# A nanobody against a Virgisporangium glyoxalase-like protein

The nanobody covers a surface of this glyoxalase-like domain-containing protein made up of an acidic helix, strands bearing hydrophobic and charged side chains, and nearby loops. All structures and effects on binding described here are predicted by computer, not measured.

Target sequence: MDEIGEWVVIAEARRPSDARSDALNWFTEAGFTLNPQPGRAGFGVEGVDDEQIRVDALFNGTWWRVSLRRDAMP

Starting nanobody: QVQLVESGGGLVQAGGSLRLSCAASGSIQHIISMGWYRQAPGKQRELVAAIPRYRSTDYADSVKGRFTLSRDNAKNTVYLQMNSLKPEDTAVYYCNVLYGEDYWGQGTQVTVSS

This is the structural model for those sequences.
Amino acid sequence: MDEIGEWVVIAEARRPSDARSDALNWFTEAGFTLNPQPGRAGFGVEGVDDEQIRVDALFNGTWWRVSLRRDAMP
Amino acid sequence: QVQLVESGGGLVQAGGSLRLSCAASGSIQHIISMGWYRQAPGKQRELVAAIPRYRSTDYADSVKGRFTLSRDNAKNTVYLQMNSLKPEDTAVYYCNVLYGEDYWGQGTQVTVSS
Repeated sequence: MDEIGEWVVIAEARRPSDARSDALNWFTEAGFTLNPQPGRAGFGVEGVDDEQIRVDALFNGTWWRVSLRRDAMP
Repeated sequence: QVQLVESGGGLVQAGGSLRLSCAASGSIQHIISMGWYRQAPGKQRELVAAIPRYRSTDYADSVKGRFTLSRDNAKNTVYLQMNSLKPEDTAVYYCNVLYGEDYWGQGTQVTVSS
């Protein structure tokens, strides 16, 4: 348990918009309450601060990943 | 801890087929992605095929139509069916499982002779 890093990857996709969408699916499966707003570039999950979510590019842009900080894990 | 058990590599003539297996062991729920990467000598490790949890399988362009990735969720296992193999497919193939972080197999050699 303590050997896992501070950040937990919850979604990956070839495009950043897809990775964000998949992360919302993950949050739904994990029991979080979403605050989506149609037509906006927002990303909202009740009880999760912006600083607890991270988006990264890996493998020369092959993947985009969304990670959740461990202290926000259910 | 997550451990990956790879099998199925070997030597095959061009035009032949191989099937790679990768089983993830441990108490794993909600795997985010499973797939295969490969690395030839002097080259960077590259994606071959991966199936993210919420999306259909992604294939490298060089293998589309020849390789098929399948996943058995009950066994946390992926299979890579490699058909119409070419010498250019020669590489060490690494299983990858994304479960919070990346887990990598030890690699299995695939050698395609002309």

Numbering is sequential along each chain rather than by an antibody scheme. Initially, the binder's CDR2 meets the target helix (D18 to E29), CDR1 and CDR3 lie along the strand from V9 to E12, and framework residues cover target F59, T62 and W63. Each mutant is made from, and compared with, the best design so far.

## The CDR loops on the helix and strands

The first mutant, P52T and R53H in CDR2 with G100F in CDR3, ranks far lower than the start. It has no reliable pose, so only the old contacts offer clues. Binder P52 rests on target W63, R53 pairs with E29, and G100 hydrogen-bonds to V9 backbone to backbone, where a phenyl ring may not fit.

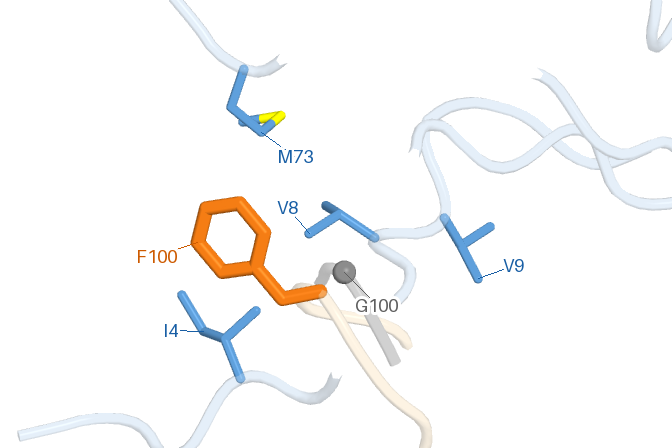
G100F near target I4, V8, V9 and M73, with the old side chain gray, the new one orange and target residues blue. Throughout, dashed lines are the polar contacts of just the one model drawn; the text goes by what most predictions agree on, which may be fewer bonds.

D58F in CDR2 with L98Y and G100V in CDR3 also ranks far lower. The original D58 lies against target R14 and W63, and L98 against V9, E12 and R65. The complex cannot be placed with confidence, perhaps because all three replacements add bulk.

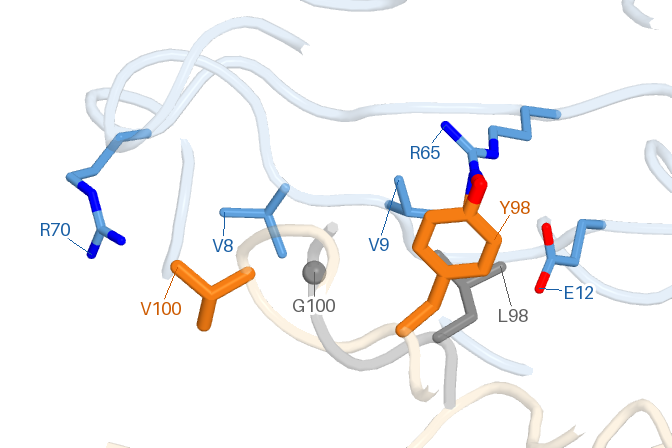
L98Y and G100V beside target V8, V9, E12, R65 and R70.

Combining Y54N in CDR2 with G100K, E101I and D102S in CDR3 drops the ranking steeply. No dependable pose emerges. Binder Y54 spans D22, N25, W26 and E29 on the target helix, which the short asparagine could hardly cover, and serine cannot keep D102's salt bridge to R65.

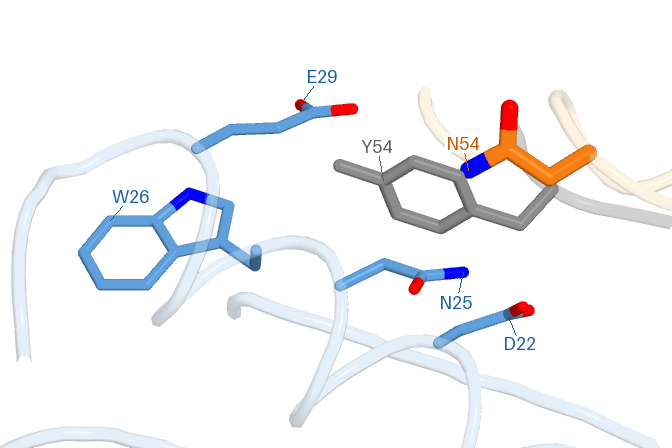
Y54N with target D22, N25, W26 and E29.

A mutant carrying R53K, D58Q, L98H and D102G ranks much lower. Its placement is uncertain. Lysine retains the charge facing target E29, but histidine makes the contact with V9 more polar and glycine leaves R65 without its acidic partner.

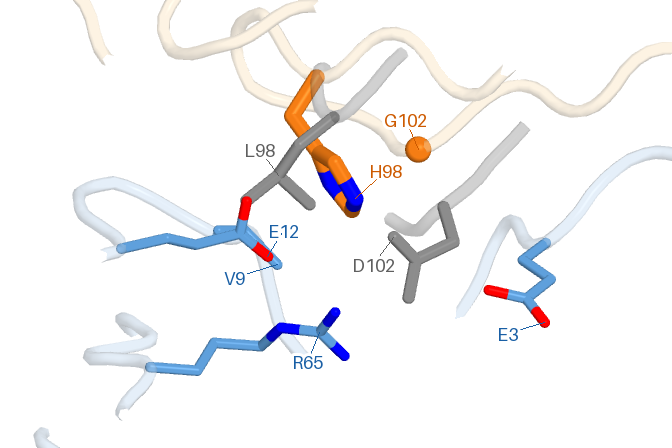
L98H and D102G near target E3, V9, E12 and R65.

With S33Q in CDR1, plus Y54K, L98Q and D102N, the design ranks far lower. Binder S33 normally hydrogen-bonds to target E12, and glutamine may be too long there. Lysine might seem suited to the acidic helix but lacks tyrosine's flat face; without a trustworthy pose, the cause stays open.

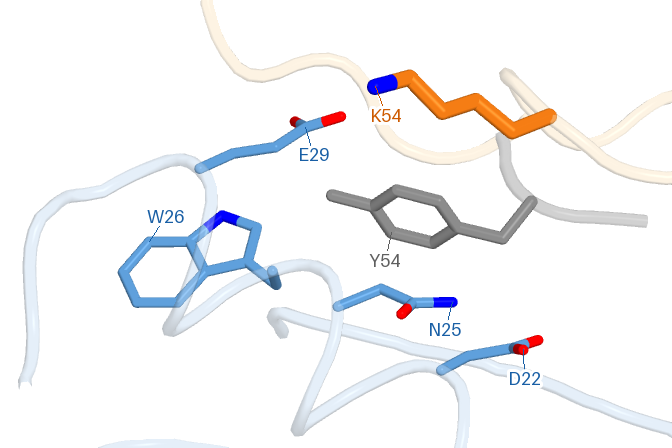
Y54K, laid onto the earlier design's pose, with target D22, N25, W26 and E29.

S33A, A50L and D58L together rank far below the start. No convincing complex is predicted. Alanine lacks the hydroxyl that bonds to target E12, and the two CDR2 leucines may crowd W63, which the smaller A50 and D58 already touch.

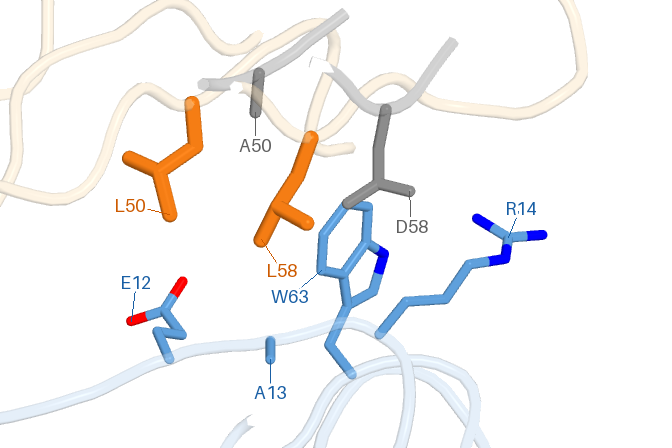
D58L and A50L around target E12, A13, R14 and W63.

The CDR2 changes A50L, R53N and Y54L give a much lower ranking too. The pose is unresolved. Beyond adding bulk at target W63, they remove both groups that bond to E29, the arginine's charge and the tyrosine's hydroxyl.

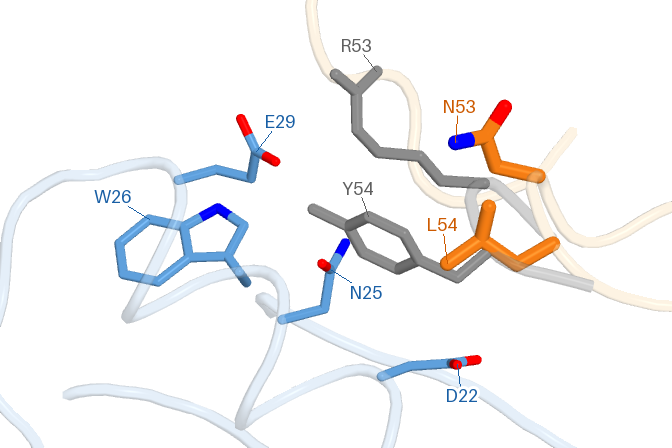
Y54L and R53N facing target D22, N25, W26 and E29.

R53K, Y54Q, D58N and L98K likewise rank far lower. With no firm pose, one can only infer that glutamine replaces the ring on the helix poorly, or that lysine is unwelcome beside target V9 and R65.

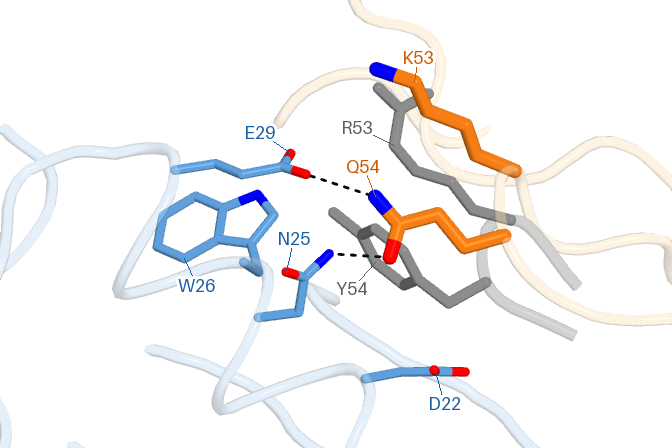
Y54Q and R53K with target D22, N25, W26 and E29.

## The target's N-terminal loop and W63

D58E in CDR2, with Y99N and E101R in CDR3, ranks higher and becomes the best design so far. Binder R101 packs on target I4, which the glutamate only grazed, and N99 brushes I4 where the tyrosine had no steady contact. A positive charge plausibly suits this loop, which also holds D2 and E3, though no change is isolated. E58 loses R14 and hardly reaches W63. Elsewhere, binder I32 gains V9 and R55 bonds to the E12 backbone, while S33 leaves E12, Y37 leaves F59, and D102 comes near the like-charged E12.

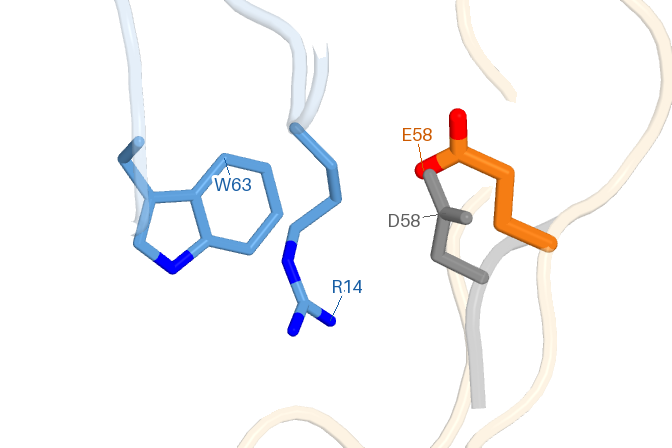
D58E beside target R14 and W63.

## The helix face and the V9 strand

On this new background, Y54L, L98M, G100Y and D102Y rank far lower. The nanobody has no credible placement. The changes remove the ring from the helix and the salt bridge to target R65, and put a large side chain where the binder's backbone meets V9.

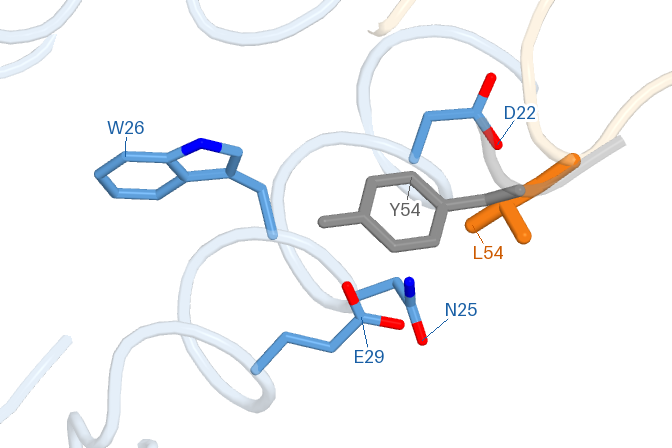
Y54L against target D22, N25, W26 and E29.

P52M, R53K and Y54F rank about level with the best design so far and are not carried forward. Binder F54 covers the same helix residues as tyrosine without the hydrogen bond to target E29, and K53 keeps the salt bridge. M52 packs on E12 and W63, whereas proline in this background only skims D22. The ring therefore seems to matter more than its hydroxyl, although regained contacts from binder S33 and Y37 could mask a cost.

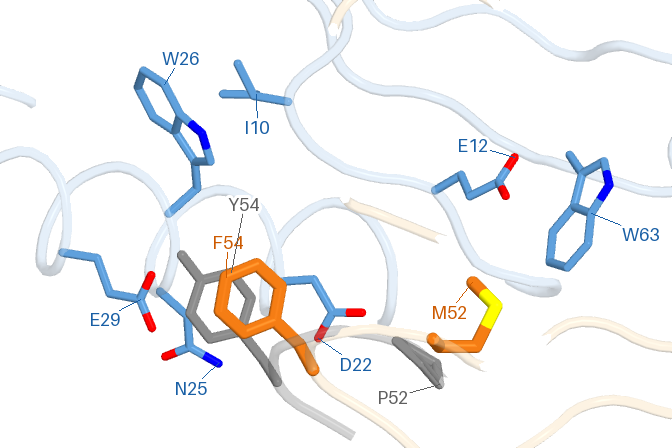
Y54F and P52M among target I10, E12, D22, N25, W26, E29 and W63.

The ranking falls sharply with Y54H, R55S and L98V. Each shortens the binder's reach. H54 still hydrogen-bonds to target E29 but no longer packs on it or on W26. S55, in CDR2, trades arginine's salt bridge to D22 for a hydrogen bond and loses D18, while V98 keeps V9 but loses E12.

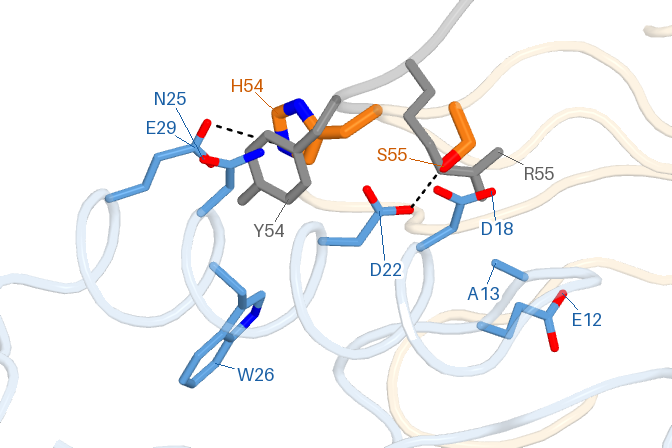
Y54H and R55S with target E12, A13, D18, D22, N25, W26 and E29.

Y54N, L98R, G100A and D102G rank far lower, with no reliable pose. Arginine at 98 might pair with target E12, but it would also sit near R65, whose partner D102 is gone. The lost ring or the added methyl at 100 could also contribute.

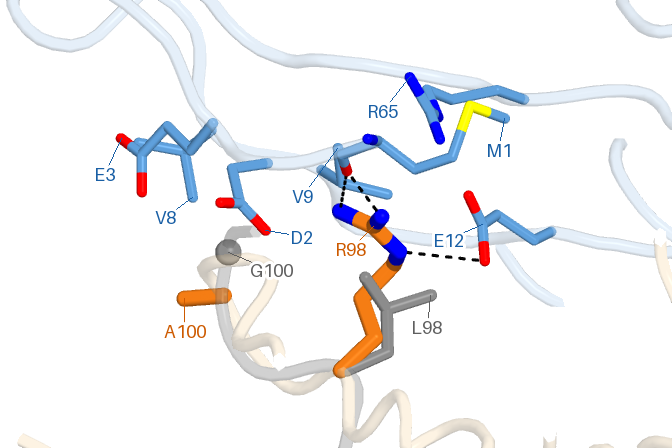
L98R and G100A near target M1, D2, E3, V8, V9, E12 and R65.

P52K, L98R and D102L also rank much lower. Here binder Y54 and G100 are intact, yet the pose remains uncertain. Burying a charge against target V9 while removing the salt bridge to R65 is one possible reason; losing proline's hold on the CDR2 backbone is another.

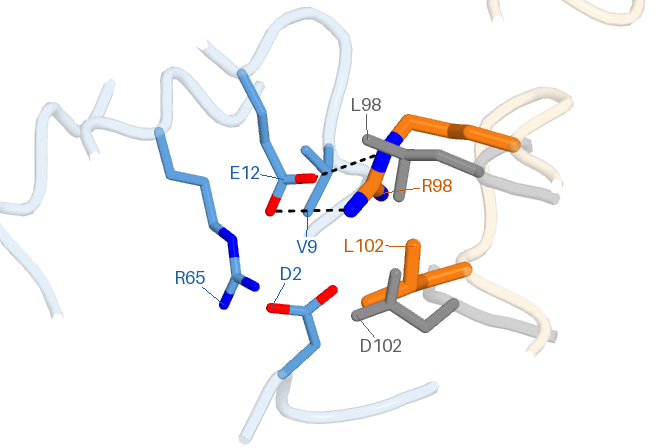
L98R and D102L beside target D2, V9, E12 and R65.

A mutant with I32A in CDR1, Y54L in CDR2, and G100S and Y103R in CDR3 ranks far lower. No well-defined complex results. Binder I32 covers target V9, I10 and A11, so alanine probably thins the strand contact while leucine disturbs the helix contact. The original Y103 only brushes E3 and I4.

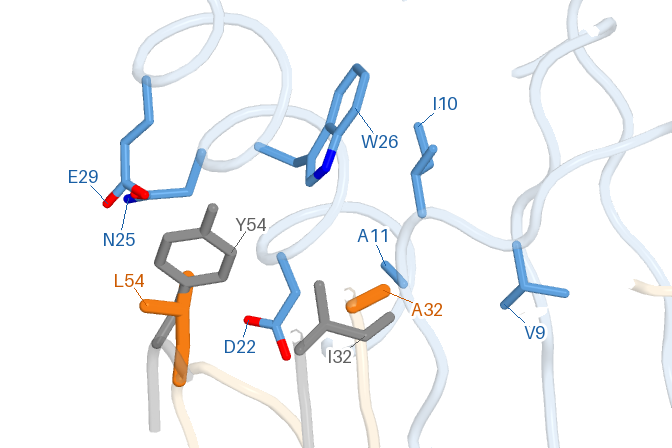
Y54L and I32A with target V9, I10, A11, D22, N25, W26 and E29.

## Target R14, I4 and the edges of the site

I31V and M34V in CDR1, with S56D and E58D in CDR2, rank higher, and all four are carried forward. The restored D58 packs on target R14 and W63 and forms a salt bridge with R14, suggesting that the shorter acid fits better. Binder S33 regains E12, Y37 regains F59, and D102 no longer sits close to E12. Positions 31, 34 and 56 make no steady target contact before or after, so any contribution is probably indirect.

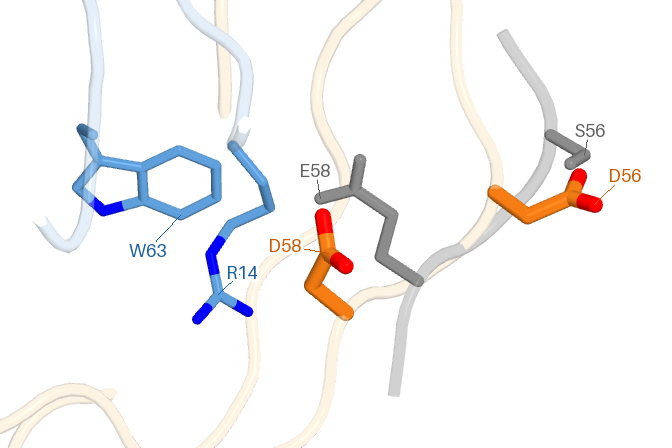
E58D and S56D near target R14 and W63.

I32G in CDR1 with N99L, R101E and Y103S in CDR3 ranks far below this design. Its pose is unreliable. Glycine removes the side chain covering target I10 and A11, and glutamate replaces the arginine on I4 with a charge that D2 and E3 may repel.

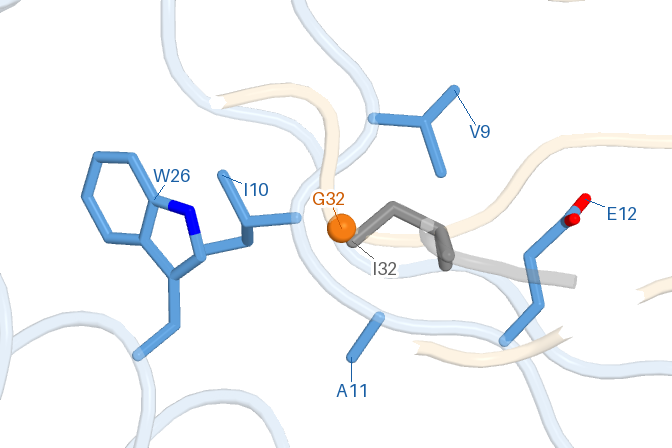
I32G with target V9, I10, A11, E12 and W26.

H30N and V34M in CDR1, together with R101E, rank far lower as well. Neither CDR1 position holds a steady target contact, while E101 only grazes I4. Binder L47 also loses T62 and P52 loses W63, although D61 gains a salt bridge to R14. This supports arginine at 101, but indirect CDR1 effects cannot be excluded.

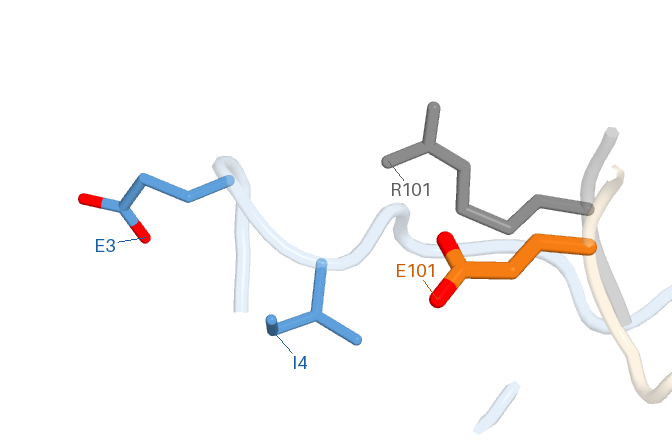
R101E beside target E3 and I4.

Y54V, N99M and R101H produce a much lower ranking. Binder H101 still packs on target I4 and adds a hydrogen bond to R70, while M99 loses a faint contact with I4. V54 gives up nearly the whole helix face, just grazing D22, which is the likeliest cause. Binder S33 and P52 also lose E12 and W63, respectively.

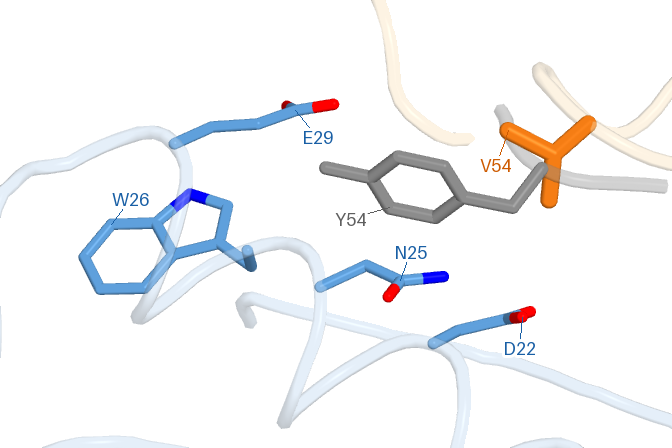
Y54V facing target D22, N25, W26 and E29.

## What the target wants from a binder

The best design overall carries I31V, M34V, S56D, Y99N and E101R. It ranks far higher than the start, with moderate confidence in its predicted interface.

Final nanobody: QVQLVESGGGLVQAGGSLRLSCAASGSIQHVISVGWYRQAPGKQRELVAAIPRYRDTDYADSVKGRFTLSRDNAKNTVYLQMNSLKPEDTAVYYCNVLNGRDYWGQGTQVTVSS

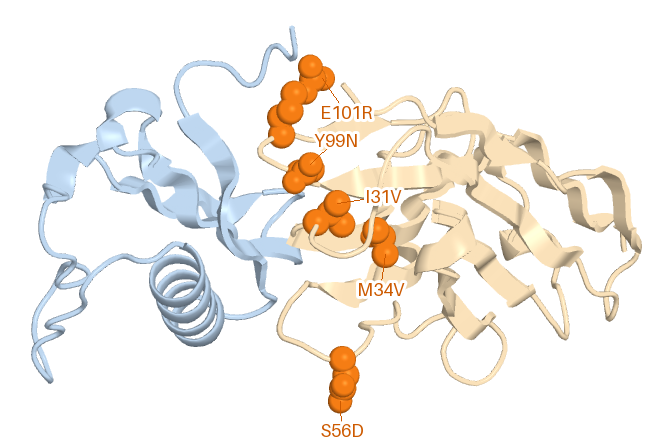
The whole final complex, with the target pale blue, the binder pale orange and side chains that differ from the start as orange spheres.

On the target helix, the predictions favor a large aromatic ring at binder position 54, tyrosine or phenylalanine, flanked by positive residues: arginine or lysine at 53 for E29, and arginine at 55 for D18 and D22. Along the V9 strand they favor hydrophobic I32 and L98, a small hydrogen-bonding S33, and glycine at 100. Aspartates at binder 58 and 102 pair with target R14 and R65, and arginine at 101 suits I4 and its acidic neighbors. Binder Y37, L47, A50, P52 and W104 cover the patch around target F59 and W63.

The predictions argue against smaller or non-aromatic residues at 54, any side chain at 100, replacing L98 or D102, added bulk at 50 and an acid at 101. Because every mutant combines several changes, these preferences are inferred from patterns rather than established one position at a time.